# Mutating a minibinder against a Fusobacterium HU protein

The target was an HU family DNA-binding protein from Fusobacterium.

Target sequence: MDKKSFINLYSKLSEKKMYKQEASKDVEVLLETVTELLEKGETVKFLNVGSFSILERKPRVISNPATRERMKIYPKKTVKFIPSKKVQEKLK

Starting minibinder, 94 residues: SRKRVIRVLKRLSKAADNLAKEIEKDIKNGKSKEEIEEKIGALEFMIALGLAVYEYLEEALEEDDEELKKELKEVYEKLKELKDRVDKILKKLS

Here is the predicted structure of the unmutated complex.
């Protein structure tokens, strides 16, 4: 599930009629909190539910067409959720 | 602030509870497995997210934050209840 889809679902499930902008702010608070926790360790696991980790992609090397020099591009960090194996097997 | 995070965590737990009720109704109404699976995945994400935020707050709370600790414990118990409900739902679907 992507972030936009989750924000829409979260907004819809709120007992108060919640604007999408308010829902987005709540989701940002939650994700920032998890990011801060993960920066203290590599992975946070919850038995039989899943785990969160920071996804860091390797730098990519591309050629700069203007200078013909090779340069590195560093992608942004993202938070990834991986459901537990037990949950994935039961949902098949 | 810690109070803000706890308020958002409470809202998340209530939204998760509403989704659990929706899933249980969908099963009763004979909705397709695919529709139910999508919602279960979302509920599992909400529970995991809530537990991660709980863990952060538990480490961040000071000894003299007794009111916040009580609020945090109440949310934890709700998340644990929801985890048990997901377990039961998955057994019915298997």
């Amino acid at each position: 599930m992507d972030k936009k889809s989750f924000i829409n679902l979260y907004s819809k499930l709120s007992e108060k009629k919640m604007y999408k902008q308010e829902a987005s702010k709540d989701v940002e608070v939650l994700l920032e909190t998890v990011t801060e926790l993960l920066e203290k360790g590599e992975t946070v696991k919850f038995l039989n539910v899943g785990s969160f980790s920071i996804l860091e992609r390797k730098p990519r090397v591309i050629s700069n067409p203007a200078t013909r020099e090779r340069m590195k591009i560093y992608p942004k960090k993202t938070v990834k959720f991986i459901p537990s194996k037990k949950v994935q097997e039961k949902l098949k | 602030s810690r109070k803000r995070v706890i308020r958002v965590l409470k809202r998340l737990s209530k939204a998760a509870d509403n989704l659990a009720k929706e899933i249980e109704k969908d099963i009763k109404n004979g909705k397709s497995k695919e529709e139910i699976e999508e919602k279960i995945g979302a509920l599992e994400f909400m529970i995991a997210l809530g537990l991660a935020v709980y863990e952060y707050l538990e480490e961040a709370l000071e000894e003299d934050d007794e009111e916040l600790k009580k609020e945090l414990k109440e949310v934890y118990e709700k998340l644990k209840e929801l985890k048990d409900r997901v377990d039961k739902i998955l057994k019915k679907l298997s």

All structures and binding outcomes here were computed predictions, and none was checked by experiment.

## Helices 1 and 2 at the target's nonpolar surfaces

Step 1 made the mutation N18→Y in binder helix 1, where the asparagine had hydrogen-bonded to the backbone of target L13. Predicted binding stayed about the same, and the starting design remained the parent sequence. The tyrosine rested against target L13 without that bond, so packing may have compensated for the lost polar contact.

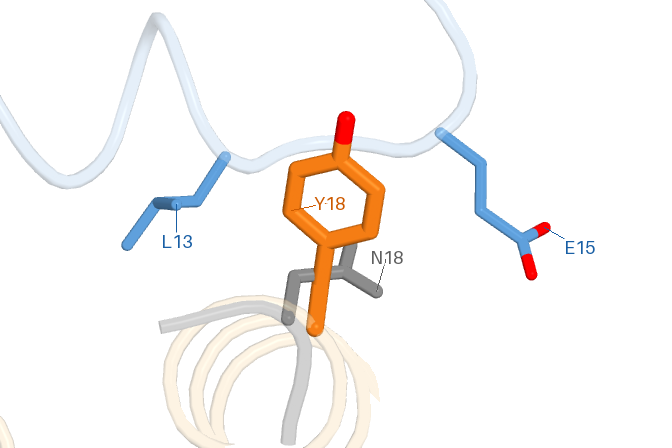
N18→Y beside target L13 and E15, with the old side chain in gray, the new one in orange and target residues in blue. Only one of the repeated predictions is pictured each time, with dashes for its possible hydrogen bonds; some don't hold up in repeat predictions, and the text doesn't count them.

Step 2 introduced A48→F in helix 2, replacing an alanine that lay against target F52 and F81. The modelled interface neither improved nor deteriorated, and the mutation was left behind. The ring kept those partners and reached target K45, F46, V49, G50 and S51. However, binder A52 lost target V34 and F46, and binder E59 came near the like charge of target E42, which may have cancelled the gain.

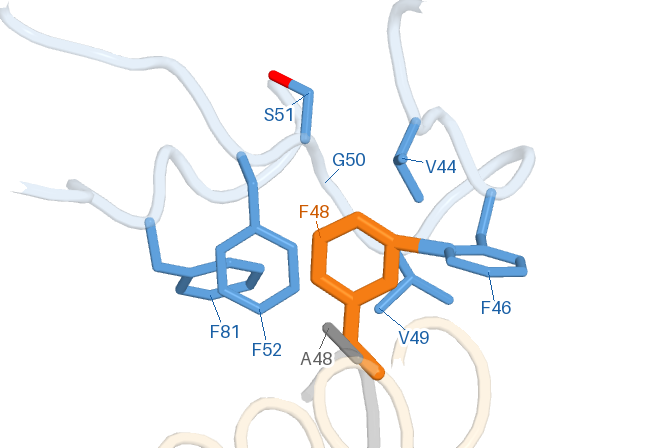
A48→F among target V44, F46, V49, G50, S51, F52 and F81.

In step 3, L19→F enlarged a helix 1 residue that touched target L13. By the model, the variant was about as likely to bind as the parent sequence, which was retained. Phenylalanine met target L9 as well as L13, and binder F45 picked up target M1. Leucine apparently already supplied the nonpolar cover this spot needed.

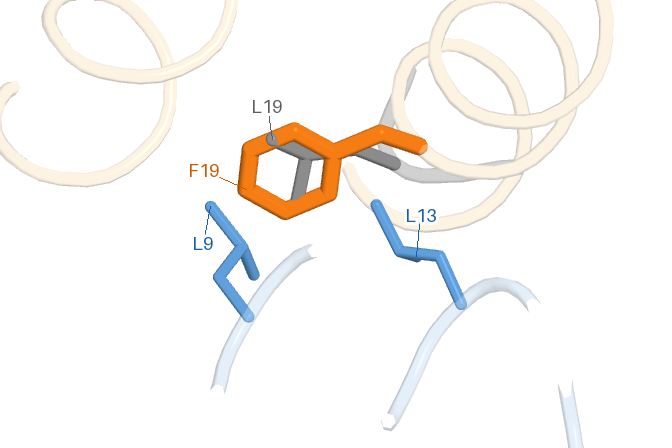
L19→F next to target L9 and L13.

## Charged positions and nearby packing

Step 4 paired R11→Q in helix 1 with E37→H in helix 2. The arginine had formed a salt bridge with target D26, and the glutamate had leaned on target L91. Predicted binding hardly moved, and neither mutation was kept. Binder Q11 touched target Y10 and hydrogen-bonded to target S14, while binder H37 stayed on target L91 and bonded to its backbone. These gains may have balanced losing the salt bridge and the contact of binder A15 with target Y10.

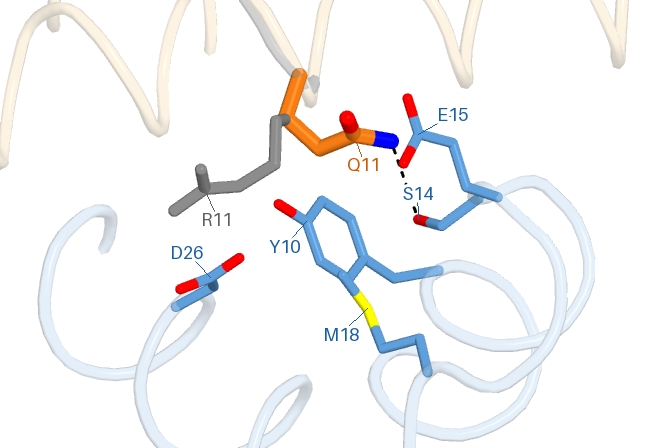
R11→Q with target Y10, S14, E15, M18 and D26.

Step 5, R4→A, shortened a helix 1 arginine that only grazed target V29. The result was a comparable predicted binder, so the parent sequence stood. Alanine made no consistent contact with the target, suggesting that the long side chain had contributed little.

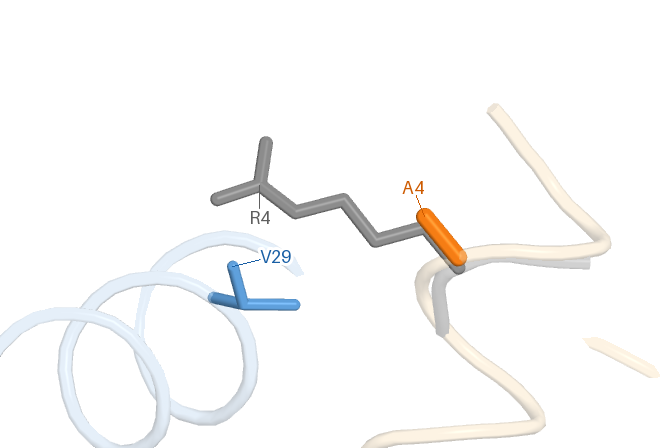
R4→A near target V29.

Step 6 placed A15→L in helix 1, where alanine sat against target Y10 and L13. The modelled interface was of similar quality, and the alanine stayed. Leucine additionally reached target S14. Binder R11 gained target Y10 and M18, binder L12 lost target Y10, and target M1 passed from binder A42 to F45. The added bulk seemed mainly to redistribute the packing.

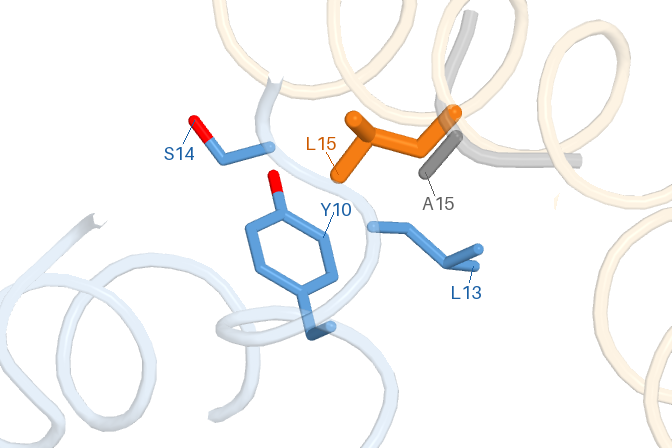
A15→L beside target Y10, L13 and S14.

Step 7 reversed a charge in helix 2 with E59→R, at a glutamate that just brushed target L37 and K40. Predicted binding was essentially unchanged, and the mutation was dropped. Arginine lay against target L37 and formed a salt bridge with target E42. Water competes for charges at an interface's rim, which may be why the pairing brought no clear benefit.

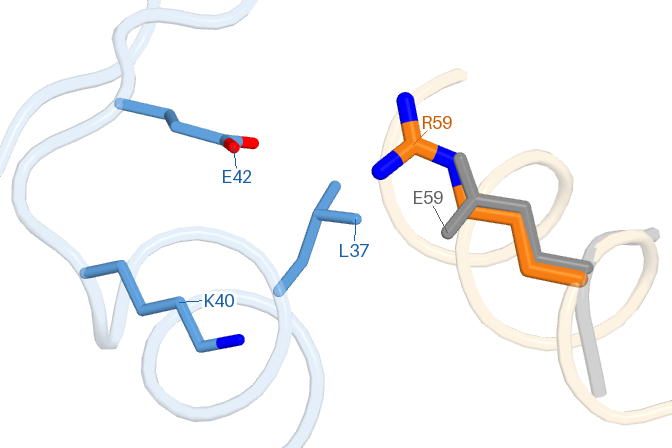
E59→R with target L37, K40 and E42.

## The middle of helix 2

In step 8, L51→H put a more polar side chain where leucine had contacted target F46. The model found binding about equally likely, and the parent sequence was kept. Histidine still met target F46, although binder Y56 lost target L37 and binder E59 approached the negative charge of target E42. The ring could apparently stand in for leucine here.

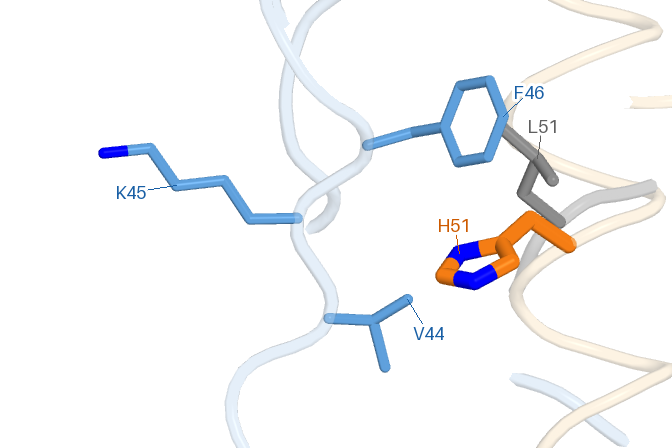
L51→H alongside target V44, K45 and F46.

Step 9, L49→A, trimmed a leucine nestled against target F6, L30 and F52. This had little effect on predicted binding and was not carried forward. Alanine retained only target F52. Binder A42 gained target F6 and binder F45 gained target L31, while binder L12, M46 and A52 lost target Y10, L13 and V34, respectively. Neighbouring residues may have partly compensated, but the contacts did not fully explain the tolerance.

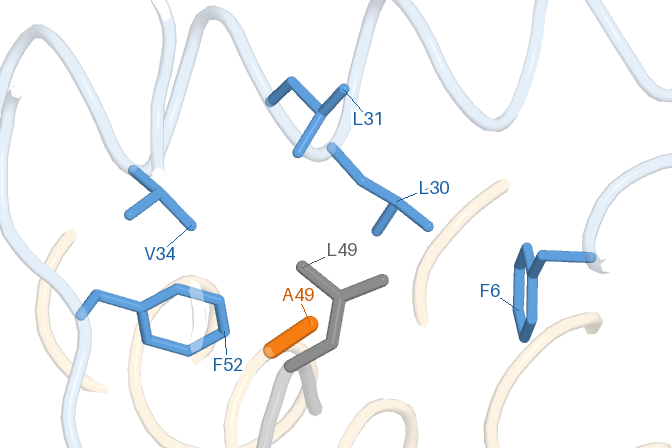
L49→A among target F6, L30, L31, V34 and F52.

## Helix 1 and the early turns of helix 2

Step 10 combined R11→Q with E37→L, again replacing the arginine paired with target D26 and the glutamate beside target L91. Predicted binding was level with that of the parent sequence, which stayed in place. Binder Q11 touched target Y10 and M18 and hydrogen-bonded to target S14. Binder L37 covered target K90 and L91, but among other shifts, binder L90 lost target K90. With Q11 present, histidine and leucine had fared alike at binder position 37, suggesting loose requirements there.

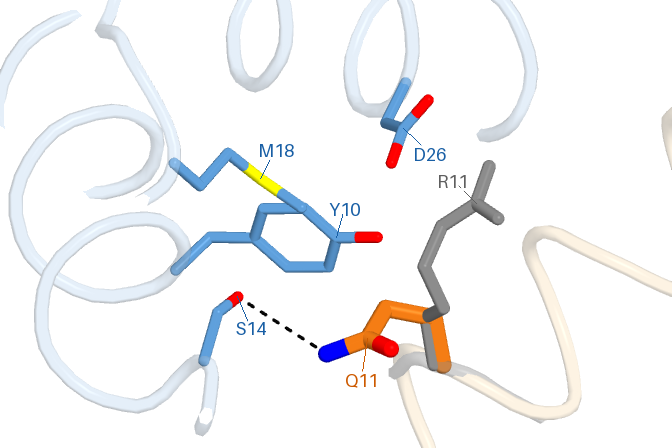
R11→Q with target Y10, S14, M18 and D26.

Step 11 made L12→K and L19→I together in helix 1. Binder L12 had rested on target Y10 and L30, and binder L19 on target L13. Predicted binding was far weaker, and both mutations were discarded. The variant could not be placed reliably on the target, so its contacts were unknown. Burying a lysine charge in a hydrophobic patch was the likelier cause, though the milder isoleucine substitution was never tested alone.

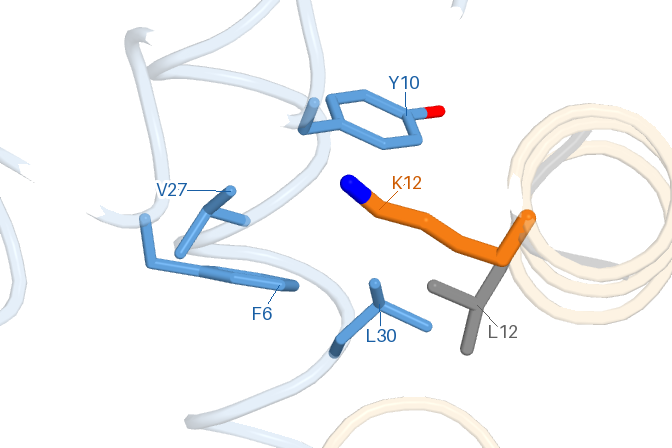
L12→K laid onto the parent sequence's pose, with target F6, Y10, V27 and L30.

Step 12 introduced E44→Y in helix 2, where glutamate had touched target V87. The modelled interface improved, and this variant became the parent sequence. Tyrosine spanned target V49 and V87, and binder L90 in helix 3 also reached target V87, although binder A52 lost target V34. An aromatic ring probably suited the nonpolar valines better than a carboxylate, which is costly to shield from water.

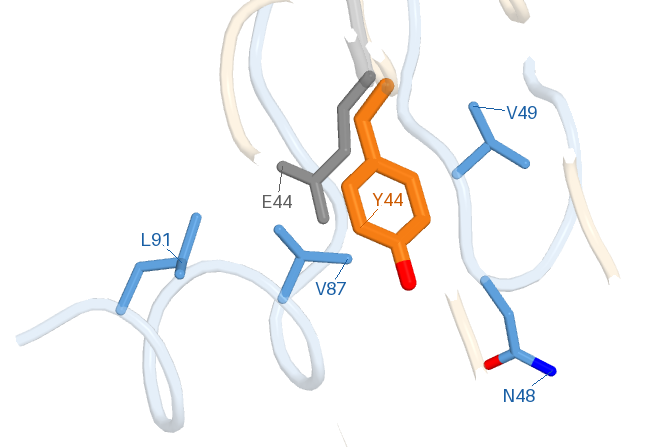
E44→Y with target N48, V49, V87 and L91.

In step 13, V5→I lengthened a helix 1 side chain that skimmed target V29 and T33. It was about as good a predicted binder as the new parent sequence and was not adopted. Isoleucine made the same marginal contacts, so the extra carbon presumably buried little additional surface.

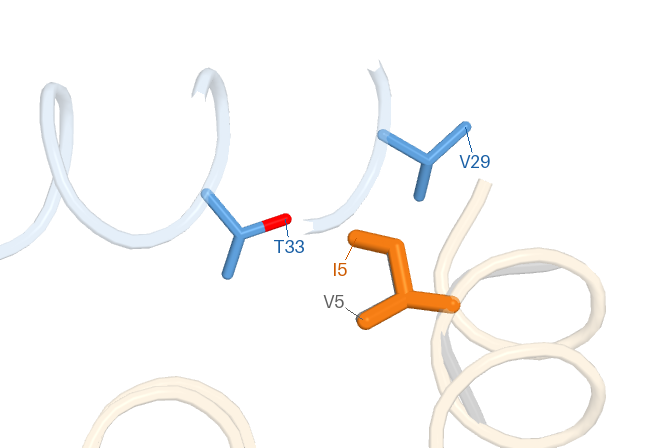
V5→I near target V29 and T33.

## Around target F6 and F52

Step 14 joined K14→N in helix 1 to M46→K in helix 2. The original lysine had lain against target E15 in a salt bridge, and the methionine had contacted target F6 and L13. The variant was much less likely to bind, by the model, and was set aside. No dependable bound arrangement emerged. A charge facing target F6 and L13 could have disrupted hydrophobic packing, but the removal of the salt bridge might also have mattered.

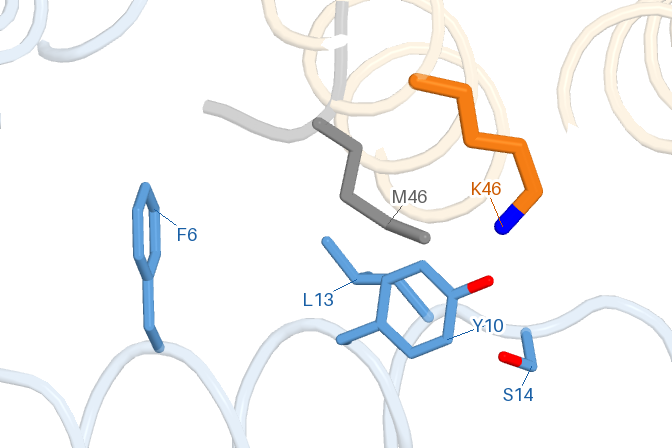
M46→K with target F6, Y10, L13 and S14.

Step 15, F45→Y, added a hydroxyl to the helix 2 ring seated among target F6, F52 and F81. This gave a better predicted binder, and the parent sequence now carried both Y44 and Y45. Tyrosine kept the same aromatic partners, while binder Y56 lost target L37. The contacts did not explain the gain, as no new hydrogen bond to the target appeared.

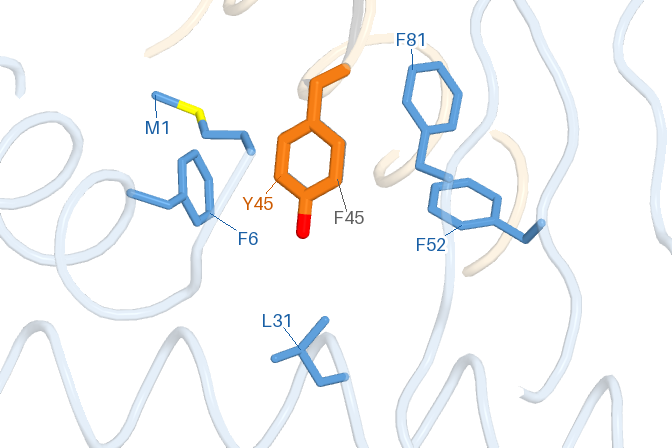
F45→Y among target M1, F6, L31, F52 and F81.

## Around target L37 and the target's C-terminus

Step 16 made A52→M in helix 2, at an alanine that touched target F46 and F52. The modelled interface deteriorated, so alanine was retained. Methionine kept those partners and extended to target V34, L37, L38 and V44. Elsewhere, binder A42 lost target M1, binder L90 lost target V87, and binder E59 drew near the like-charged target E42. The larger side chain may have wedged the helix out of position, costing more than its local packing earned.

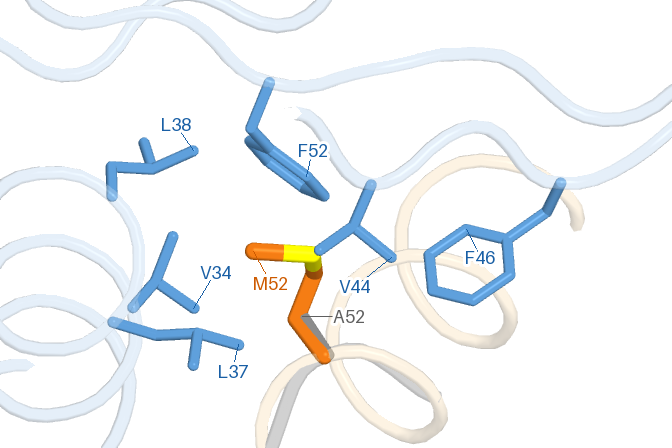
A52→M among target V34, L37, L38, V44, F46 and F52.

Step 17 replaced two helix 2 glutamates through E37→K and E55→M. In the parent sequence, they had touched target L91 and F46, respectively. The pair was predicted to improve binding, and both were kept. Binder K37 stayed against target L91 and hydrogen-bonded to the backbone of target K92. Binder M55 settled on target L37, which binder Y56 also regained. Lysine may have suited the oxygens at the target's chain end, and methionine the nonpolar leucine, but neither could be credited separately.

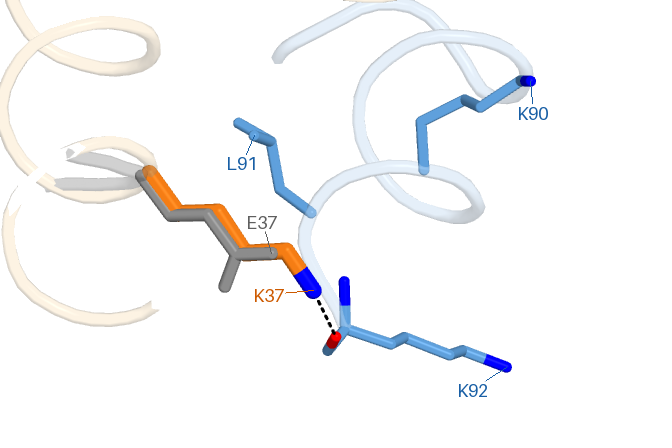
E37→K beside target K90, L91 and K92.

## The whole interface

The best design came from step 17 and carried E37→K, E44→Y, F45→Y and E55→M. Its interface was modelled with confidence, and its predicted binding was far stronger than that of the starting design.

Final sequence: SRKRVIRVLKRLSKAADNLAKEIEKDIKNGKSKEEIKEKIGALYYMIALGLAVYMYLEEALEEDDEELKKELKEVYEKLKELKDRVDKILKKLS

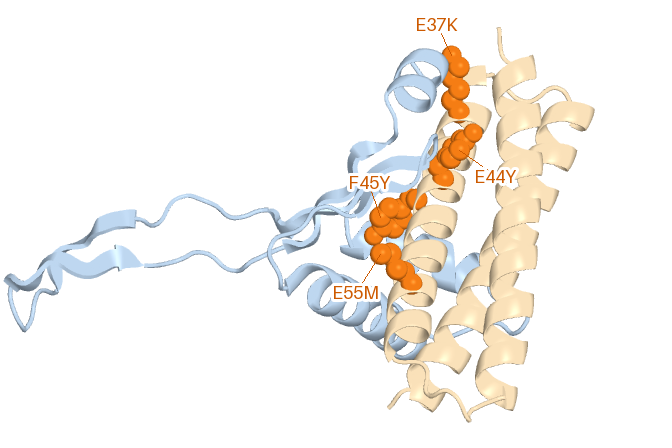
The final complex, with the target in pale blue, the binder in pale orange and the side chains that differ from the start as orange spheres.

The predictions favored a largely hydrophobic face centred on binder helix 2. Tyrosine was preferred at binder position 44, across target V49 and V87, and at position 45, among target F6, F52 and F81. Lysine at binder position 37 and methionine at 55 were favored as a pair. Binder V8, V53 and Y56 lined the target helix running through L30 and T33, with Y56 hydrogen-bonded to target E36, although these positions were never varied.

The predictions also favored keeping binder L12 and M46 nonpolar and A52 small. The changes to avoid were methionine at position 52 and probably lysine at 12 or 46, each lysine having been tested only alongside another mutation. Extra bulk at binder positions 15, 18, 19 and 48 was merely tolerated, as was a new salt bridge from position 59. For predicted binding to this target, side chains that matched the local chemistry and available space appeared to matter more than additional contacts.